A phenylalanine at the end of a helix, with a tryptophan right beside it, marks the binding site on this target, a bacterial bifunctional deaminase-reductase C-terminal domain-containing protein from Bacteroidales. A 91-residue minibinder meets the site mainly through its third and fourth helices. All structures and outcomes here are computed, and none has been checked by experiment.

The target sequence, which may be a single domain: MAKIQLMAFLSLDGCLLERQFLSALQDSRDKYGITRIRKKAVRLLEEPVSFVSLSRWKEEGDGIALVEACPDTLPLVDSLLRFWMVDEMVIYLIPRLQGGIRLFGDALAPSVWKLIGNRHFDTGVCRLDYLHTGY

The starting binder, our first parent sequence: HVSEEDKIKVKKFRDFLLSMGKKDPEFGKKLSEETLKAMFRLFLRFLKRYRNAPKGDKEKAITAFAEPMEEEFGLPDLEELKKFLRKAMGQ

Predicted complex (target, then binder):
């Protein structure tokens, strides 16, 4: 069974981090673990995606497919969440109130997630690792 | 593992999809064996989530499943799908 992992960079108010602030997360030593996450993925999910092909790969394949939340992937992320296809989340909370495009909208079905890891950094960034466990 | 109850519901979902394909030939063309298998896998995920959802969240689960079926598979009649789901789940 293959897994789908969502990685997102969010302001404290749950909005997709604007591009100008994403560059501050780049680090040659990968202190946030972002490059490690990307390198572990055997597949990067971007629009367009065939859900027929993806559903078969998830059943028959192995490894991790990564989707990174951004404005361009938001429709894909939304469908993946609504179909309960996302197995893991890595959420980076950035210490700012920003406004803008919310990742988790009101139309999502409720679901339950287990915190399986957390780290905080001296920059005020927090990384939260969640596993999908319930409805 | 798929229960007998869930097998019955998958059969009804299959009949629903084929019925929609007869009404809308553009959708019917898309209902290959592989497409149907993908839709059945997603429907089984929905059945599990619906069963485990609190009573107040069950309608949200129906809507959340139905909308991407229209968006990602081109299902032609969202309201008919929601009606089918409500009936199949005993709403």

Do F65Y and F73I strengthen the binder's hold? Both original phenylalanines rest against that distinctive target residue, F83, and F73 also meets target F51 and V52. No, predicted binding gets far weaker, and the binder can no longer be placed reliably. An added hydroxyl or a lost ring may upset the hydrophobic fit, but the two effects can't be separated.

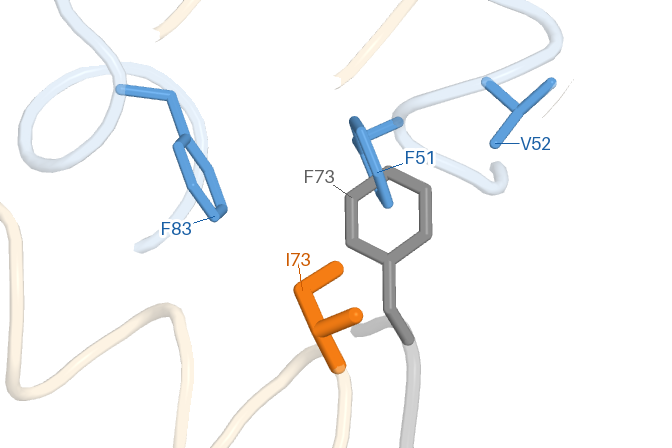
F73I beside target F51, V52 and F83, with the old side chain gray, the new one orange and target residues blue. Dashes in these pictures mark polar contacts in a single prediction; the description keeps to bonds found in a majority of the models.

Does a design with D57F and F65D outperform the parent sequence? Binder D57 touches target P110 and hydrogen-bonds to Y135, while binder F65 leans on F83. No, it is predicted to underperform badly, with no dependable docking position. Putting a charge against F83 is a plausible cost, though D57F may contribute.

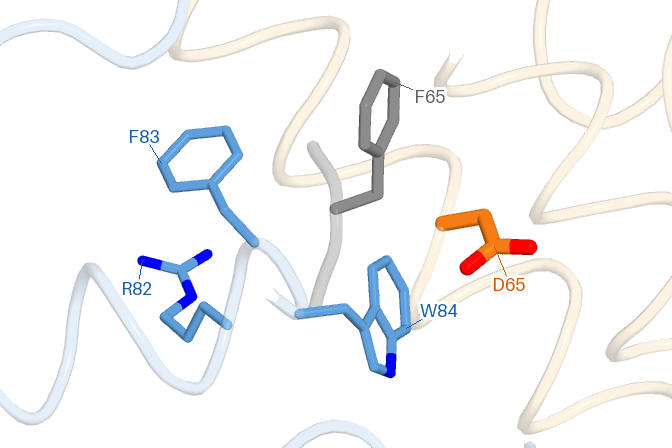
F65D with target R82, F83 and W84.

How do R45E and D57P change binding? Binder R45 hydrogen-bonds to the backbone of target W84, close to the target's positive K58, and binder D57 meets P110 and Y135. They erode predicted binding. E45 only grazes W84, P57 lies against P110 and Y135 without the hydrogen bond, and binder F65 leaves F83. Any relief from charge repulsion seems too small to cover these losses.

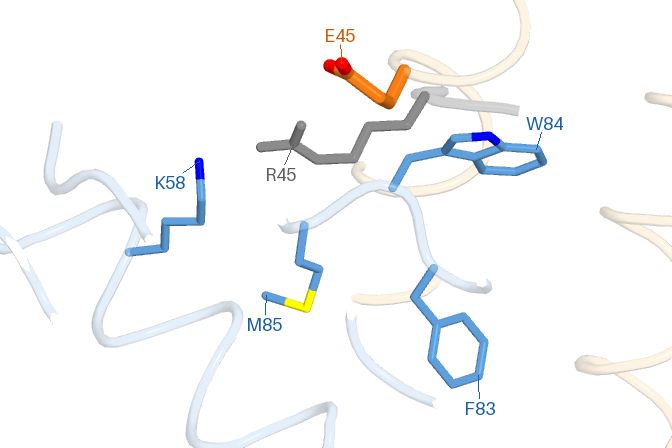
R45E with target K58, F83, W84 and M85.

Is binding stronger or weaker with E34W, which removes a salt bridge to target R56? Much weaker, the prediction says, and no trustworthy complex emerges. A bulky, greasy side chain probably suits this charged spot poorly.

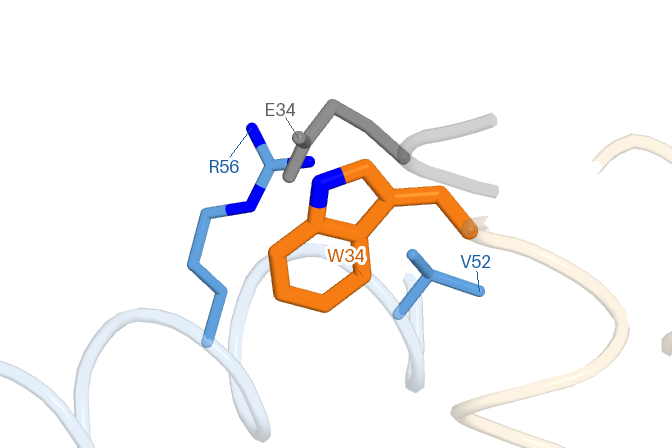
E34W near target V52 and R56.

Do E34M and T35V raise, lower or preserve binding? Binder E34 pairs with target R56, and its neighbor T35 touches target V52. They lower predicted binding sharply, again leaving the placement uncertain. This fits a preference for a polar residue at binder position 34, although T35V may share the blame.

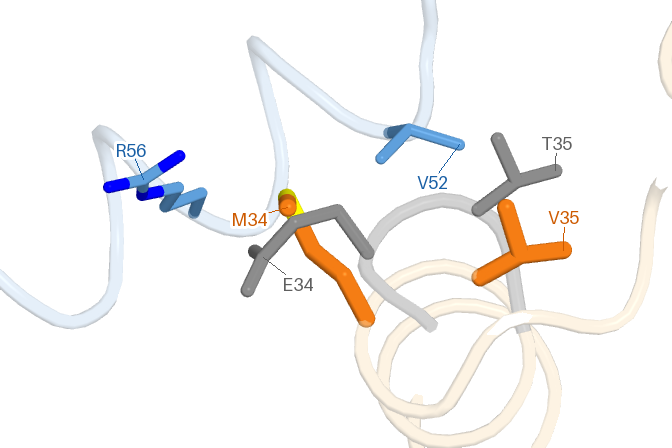
E34M and T35V near target V52 and R56.

Would A64N and A88V tighten or loosen the grip? Binder A64 sits against target R82 and A109, while A88, in the fifth helix, has no lasting target contact. They tighten the modelled grip, and this design becomes the parent sequence. N64 keeps alanine's contacts, reaches target W84 and L108, and hydrogen-bonds to the A109 backbone. Binder K60 also gains a bond to the backbone of target D106. An amide suits exposed loop backbone, so A64N is the likelier cause, though it is never tried alone.

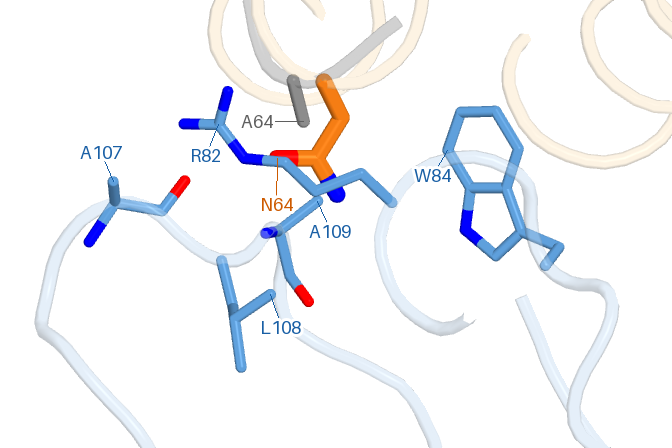
A64N among target R82, W84, A107, L108 and A109.

Do I62V and P68A strengthen the hold? Both are in the fourth helix, where I62 makes no regular target contact and P68 touches target S79, R82 and F83. No, computed binding gets weaker. A68 keeps R82 and F83 but loses S79, and binder K60 loses its backbone bond. Either smaller side chain could alter how the helix sits.

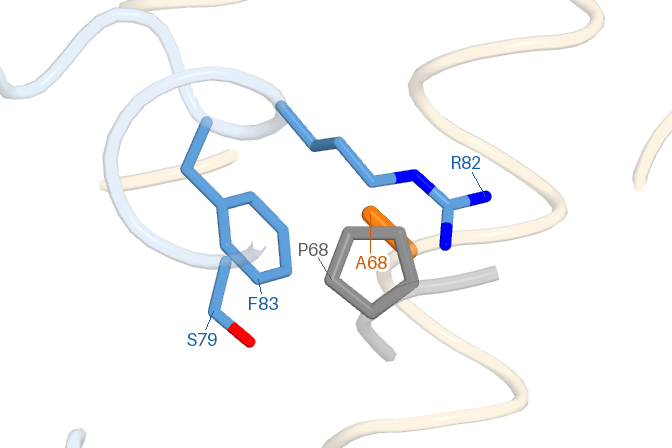
P68A with target S79, R82 and F83.

Does K60D outperform the parent sequence? The binder's lysine bonds to the backbone of target D106 and rests on A109. No, it is expected to underperform. D60 makes no sustained contact with the target, probably because aspartate is short and cannot donate a hydrogen bond to a backbone carbonyl.

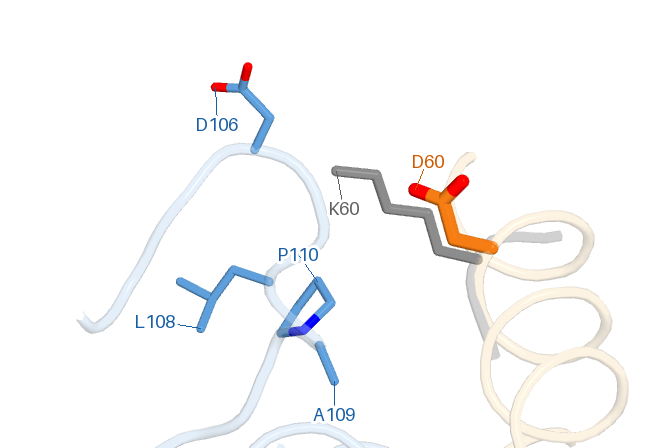
K60D with target D106, L108, A109 and P110.

What does E71R do to binding? The original glutamate, in the fourth helix, has no consistent partner on the target. The mutation boosts predicted binding and joins the parent sequence. R71 forms a salt bridge with target D78 and a hydrogen bond with S79. These apparently outweigh both the nearby positive charge of target R82 and the loss of binder E34's salt bridge.

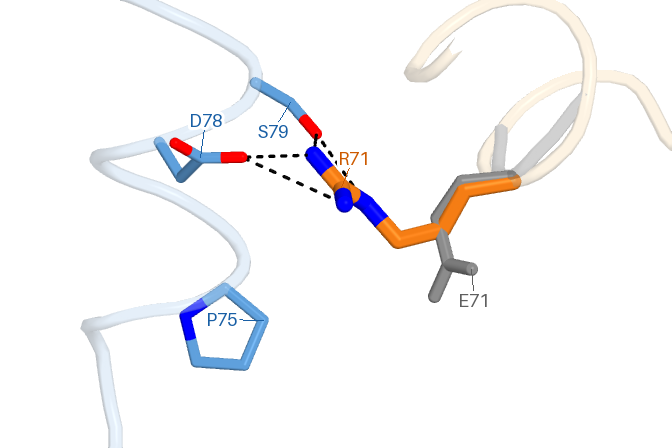
E71R with target P75, D78 and S79.

Is binding stronger or weaker with E72N? Binder E72 lies against target F51, S79 and F83, hydrogen-bonding to S79. Neither: the predictions are about equal, and the parent sequence stays. N72 loses F83 but keeps F51 and the S79 bond, which suggests that the charge is dispensable.

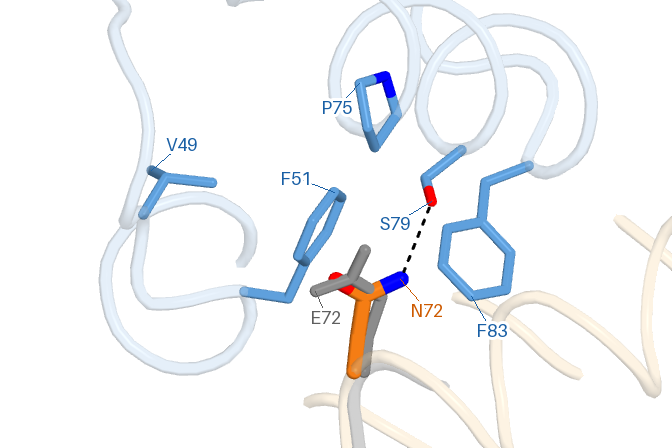
E72N among target V49, F51, P75, S79 and F83.

Do T35W and A38Y raise, lower or preserve binding? Both replace small third-helix residues that touch target V52. They lower predicted binding greatly. Both rings still meet V52, and Y38 reaches target S55 and M85, while binder L42 loses M85. The extra bulk may keep the helix from settling closely.

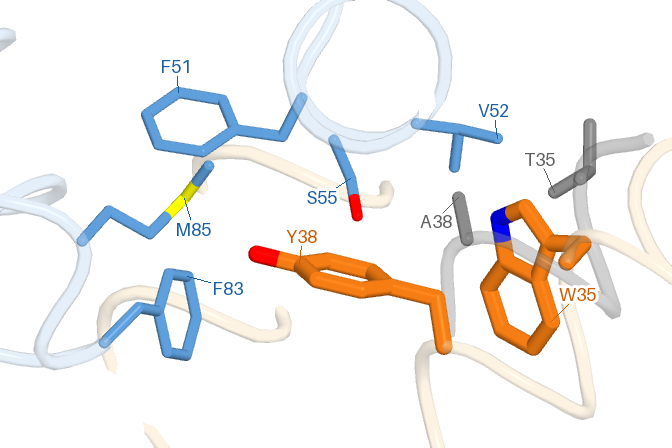
T35W and A38Y with target F51, V52, S55, F83 and M85.

Would I8K, in the first helix and away from the interface, tighten or loosen the grip? Likely neither, by the prediction, so it is not kept. The lysine finds no target partner either, which probably explains the lack of effect.

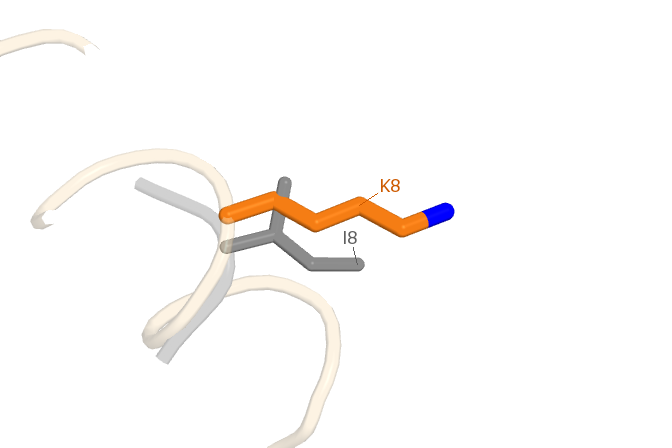
I8K, with no target residue close enough to draw.

Do K11A and M89A strengthen the hold? Neither binder residue has a stable contact with the target. No, modelled binding stays roughly where it was, and the parent sequence is unchanged. The alanines also stay off the target, and binder E34 regains its salt bridge with no evident benefit.

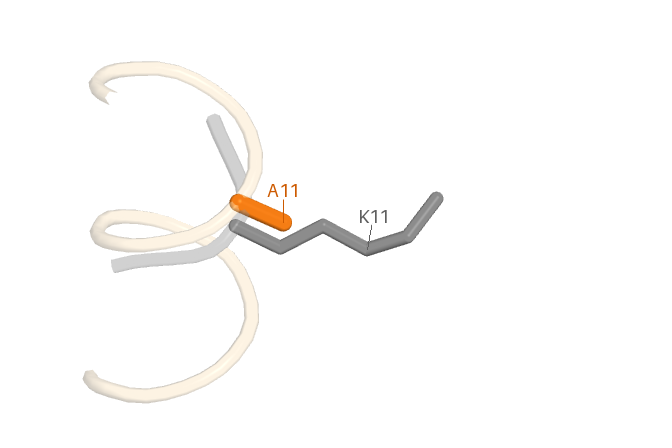
K11A, with no target residue near enough to show.

Does a design with E34F and D57V outperform the parent sequence? Here binder E34 only brushes target V52 and R56, and binder D57 rests on P110. No, it is predicted to underperform. F34 lies against R56, and V57 against target P110 and Y135, while binder K60 loses A109. The contacts offer no clear explanation, though both mutations trade an acid for a hydrophobic group.

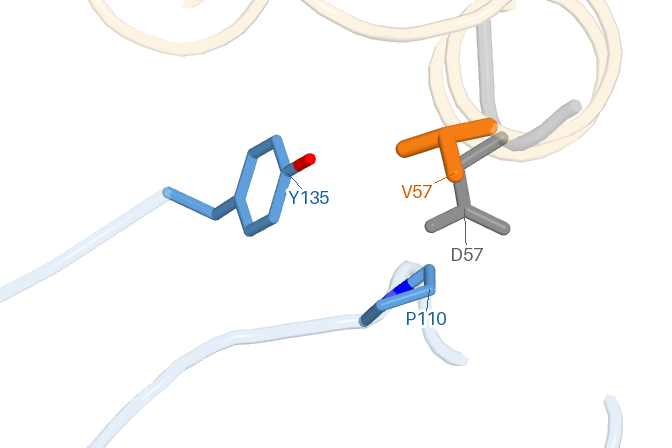
D57V beside target P110 and Y135.

How do P68A and E72N change binding together? Binder P68 touches target S79, R82 and F83, and binder E72 touches F51, S79 and F83. They boost predicted binding, and both are carried forward. A68 keeps R82 and F83, while N72 keeps F51, F83 and the S79 hydrogen bond. In the third helix, E34 pairs with target R56 again, and R41 gains target S55 and R56. E72N alone is neutral and P68A fares worse alongside I62V, so the two smaller residues, one turn apart, may cooperate to reseat the binder. The earlier P68A design also lacks R71, however, so cooperation is only one reading.

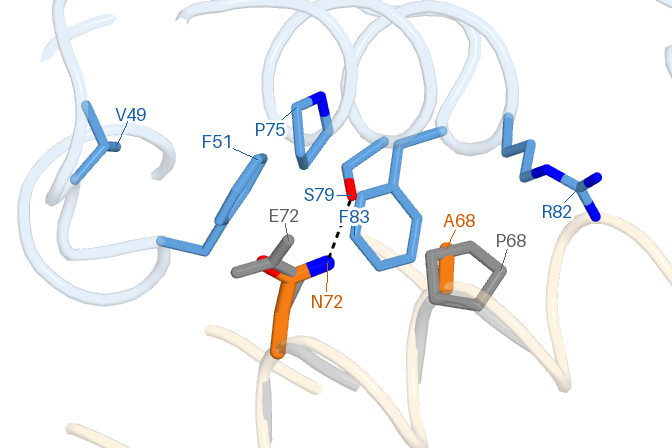
P68A and E72N among target V49, F51, P75, S79, R82 and F83.

Is binding stronger or weaker with L42Q and E67D? Binder L42 nestles against target F83 and M85, and binder E67 forms a salt bridge with R82. Far weaker, as computed. D67 keeps the bridge, but Q42 loses M85, and binder R45 loses its bond to the W84 backbone. A polar amide in a hydrophobic patch is the likelier culprit, though the shorter acid cannot be cleared.

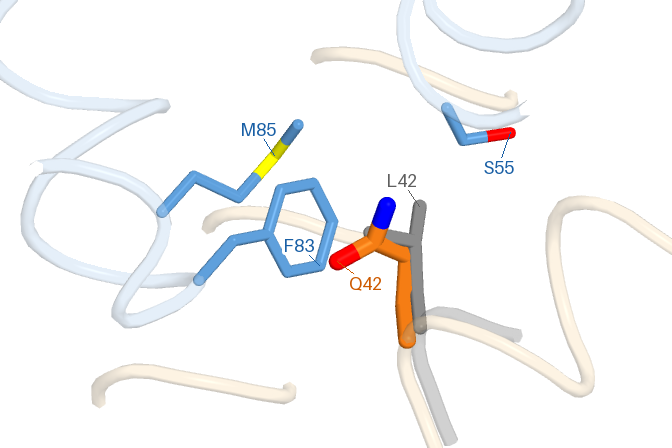
L42Q with target S55, F83 and M85.

The best design overall carries A64N, P68A, E71R, E72N and A88V. It is predicted to bind far better than the starting binder, and its interface is modelled with confidence.

Its sequence: HVSEEDKIKVKKFRDFLLSMGKKDPEFGKKLSEETLKAMFRLFLRFLKRYRNAPKGDKEKAITNFAEAMERNFGLPDLEELKKFLRKVMGQ

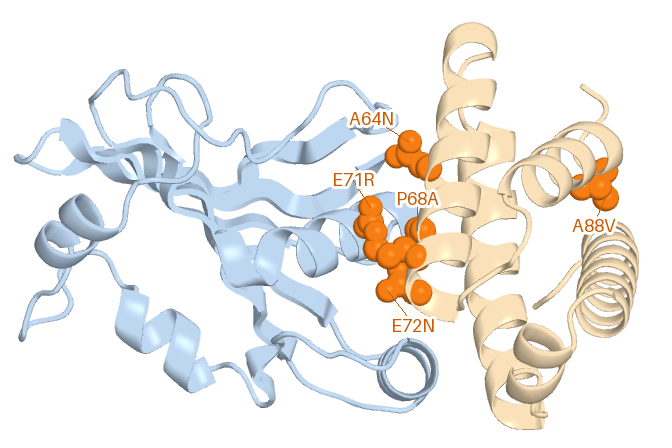
The whole final complex, with the target pale blue, the binder pale orange and side chains that differ from the start as orange spheres.

The predictions favor a binder that covers target F51, F83, W84 and M85 with hydrophobic side chains, here L42, F46, F65, M69 and F73, and keeps small residues at positions 35 and 38 against target V52. Around this core they favor hydrogen-bond donors that reach the target's backbone: binder R45 for W84, K60 for D106, and N64 for A107 and A109. Along the target's helix, they favor an arginine at binder position 71 for D78 and S79, accompanied by alanine at 68 and asparagine at 72. The best design also retains the acids E34 and E67, facing target R56 and R82.

The clearest things to avoid are tryptophan at binder position 34 and aspartate at 60, each of which weakens predicted binding by itself. Paired mutations also argue, less directly, against polar groups at 42 and 65, large rings at 35 and 38, and nonpolar replacements for D57.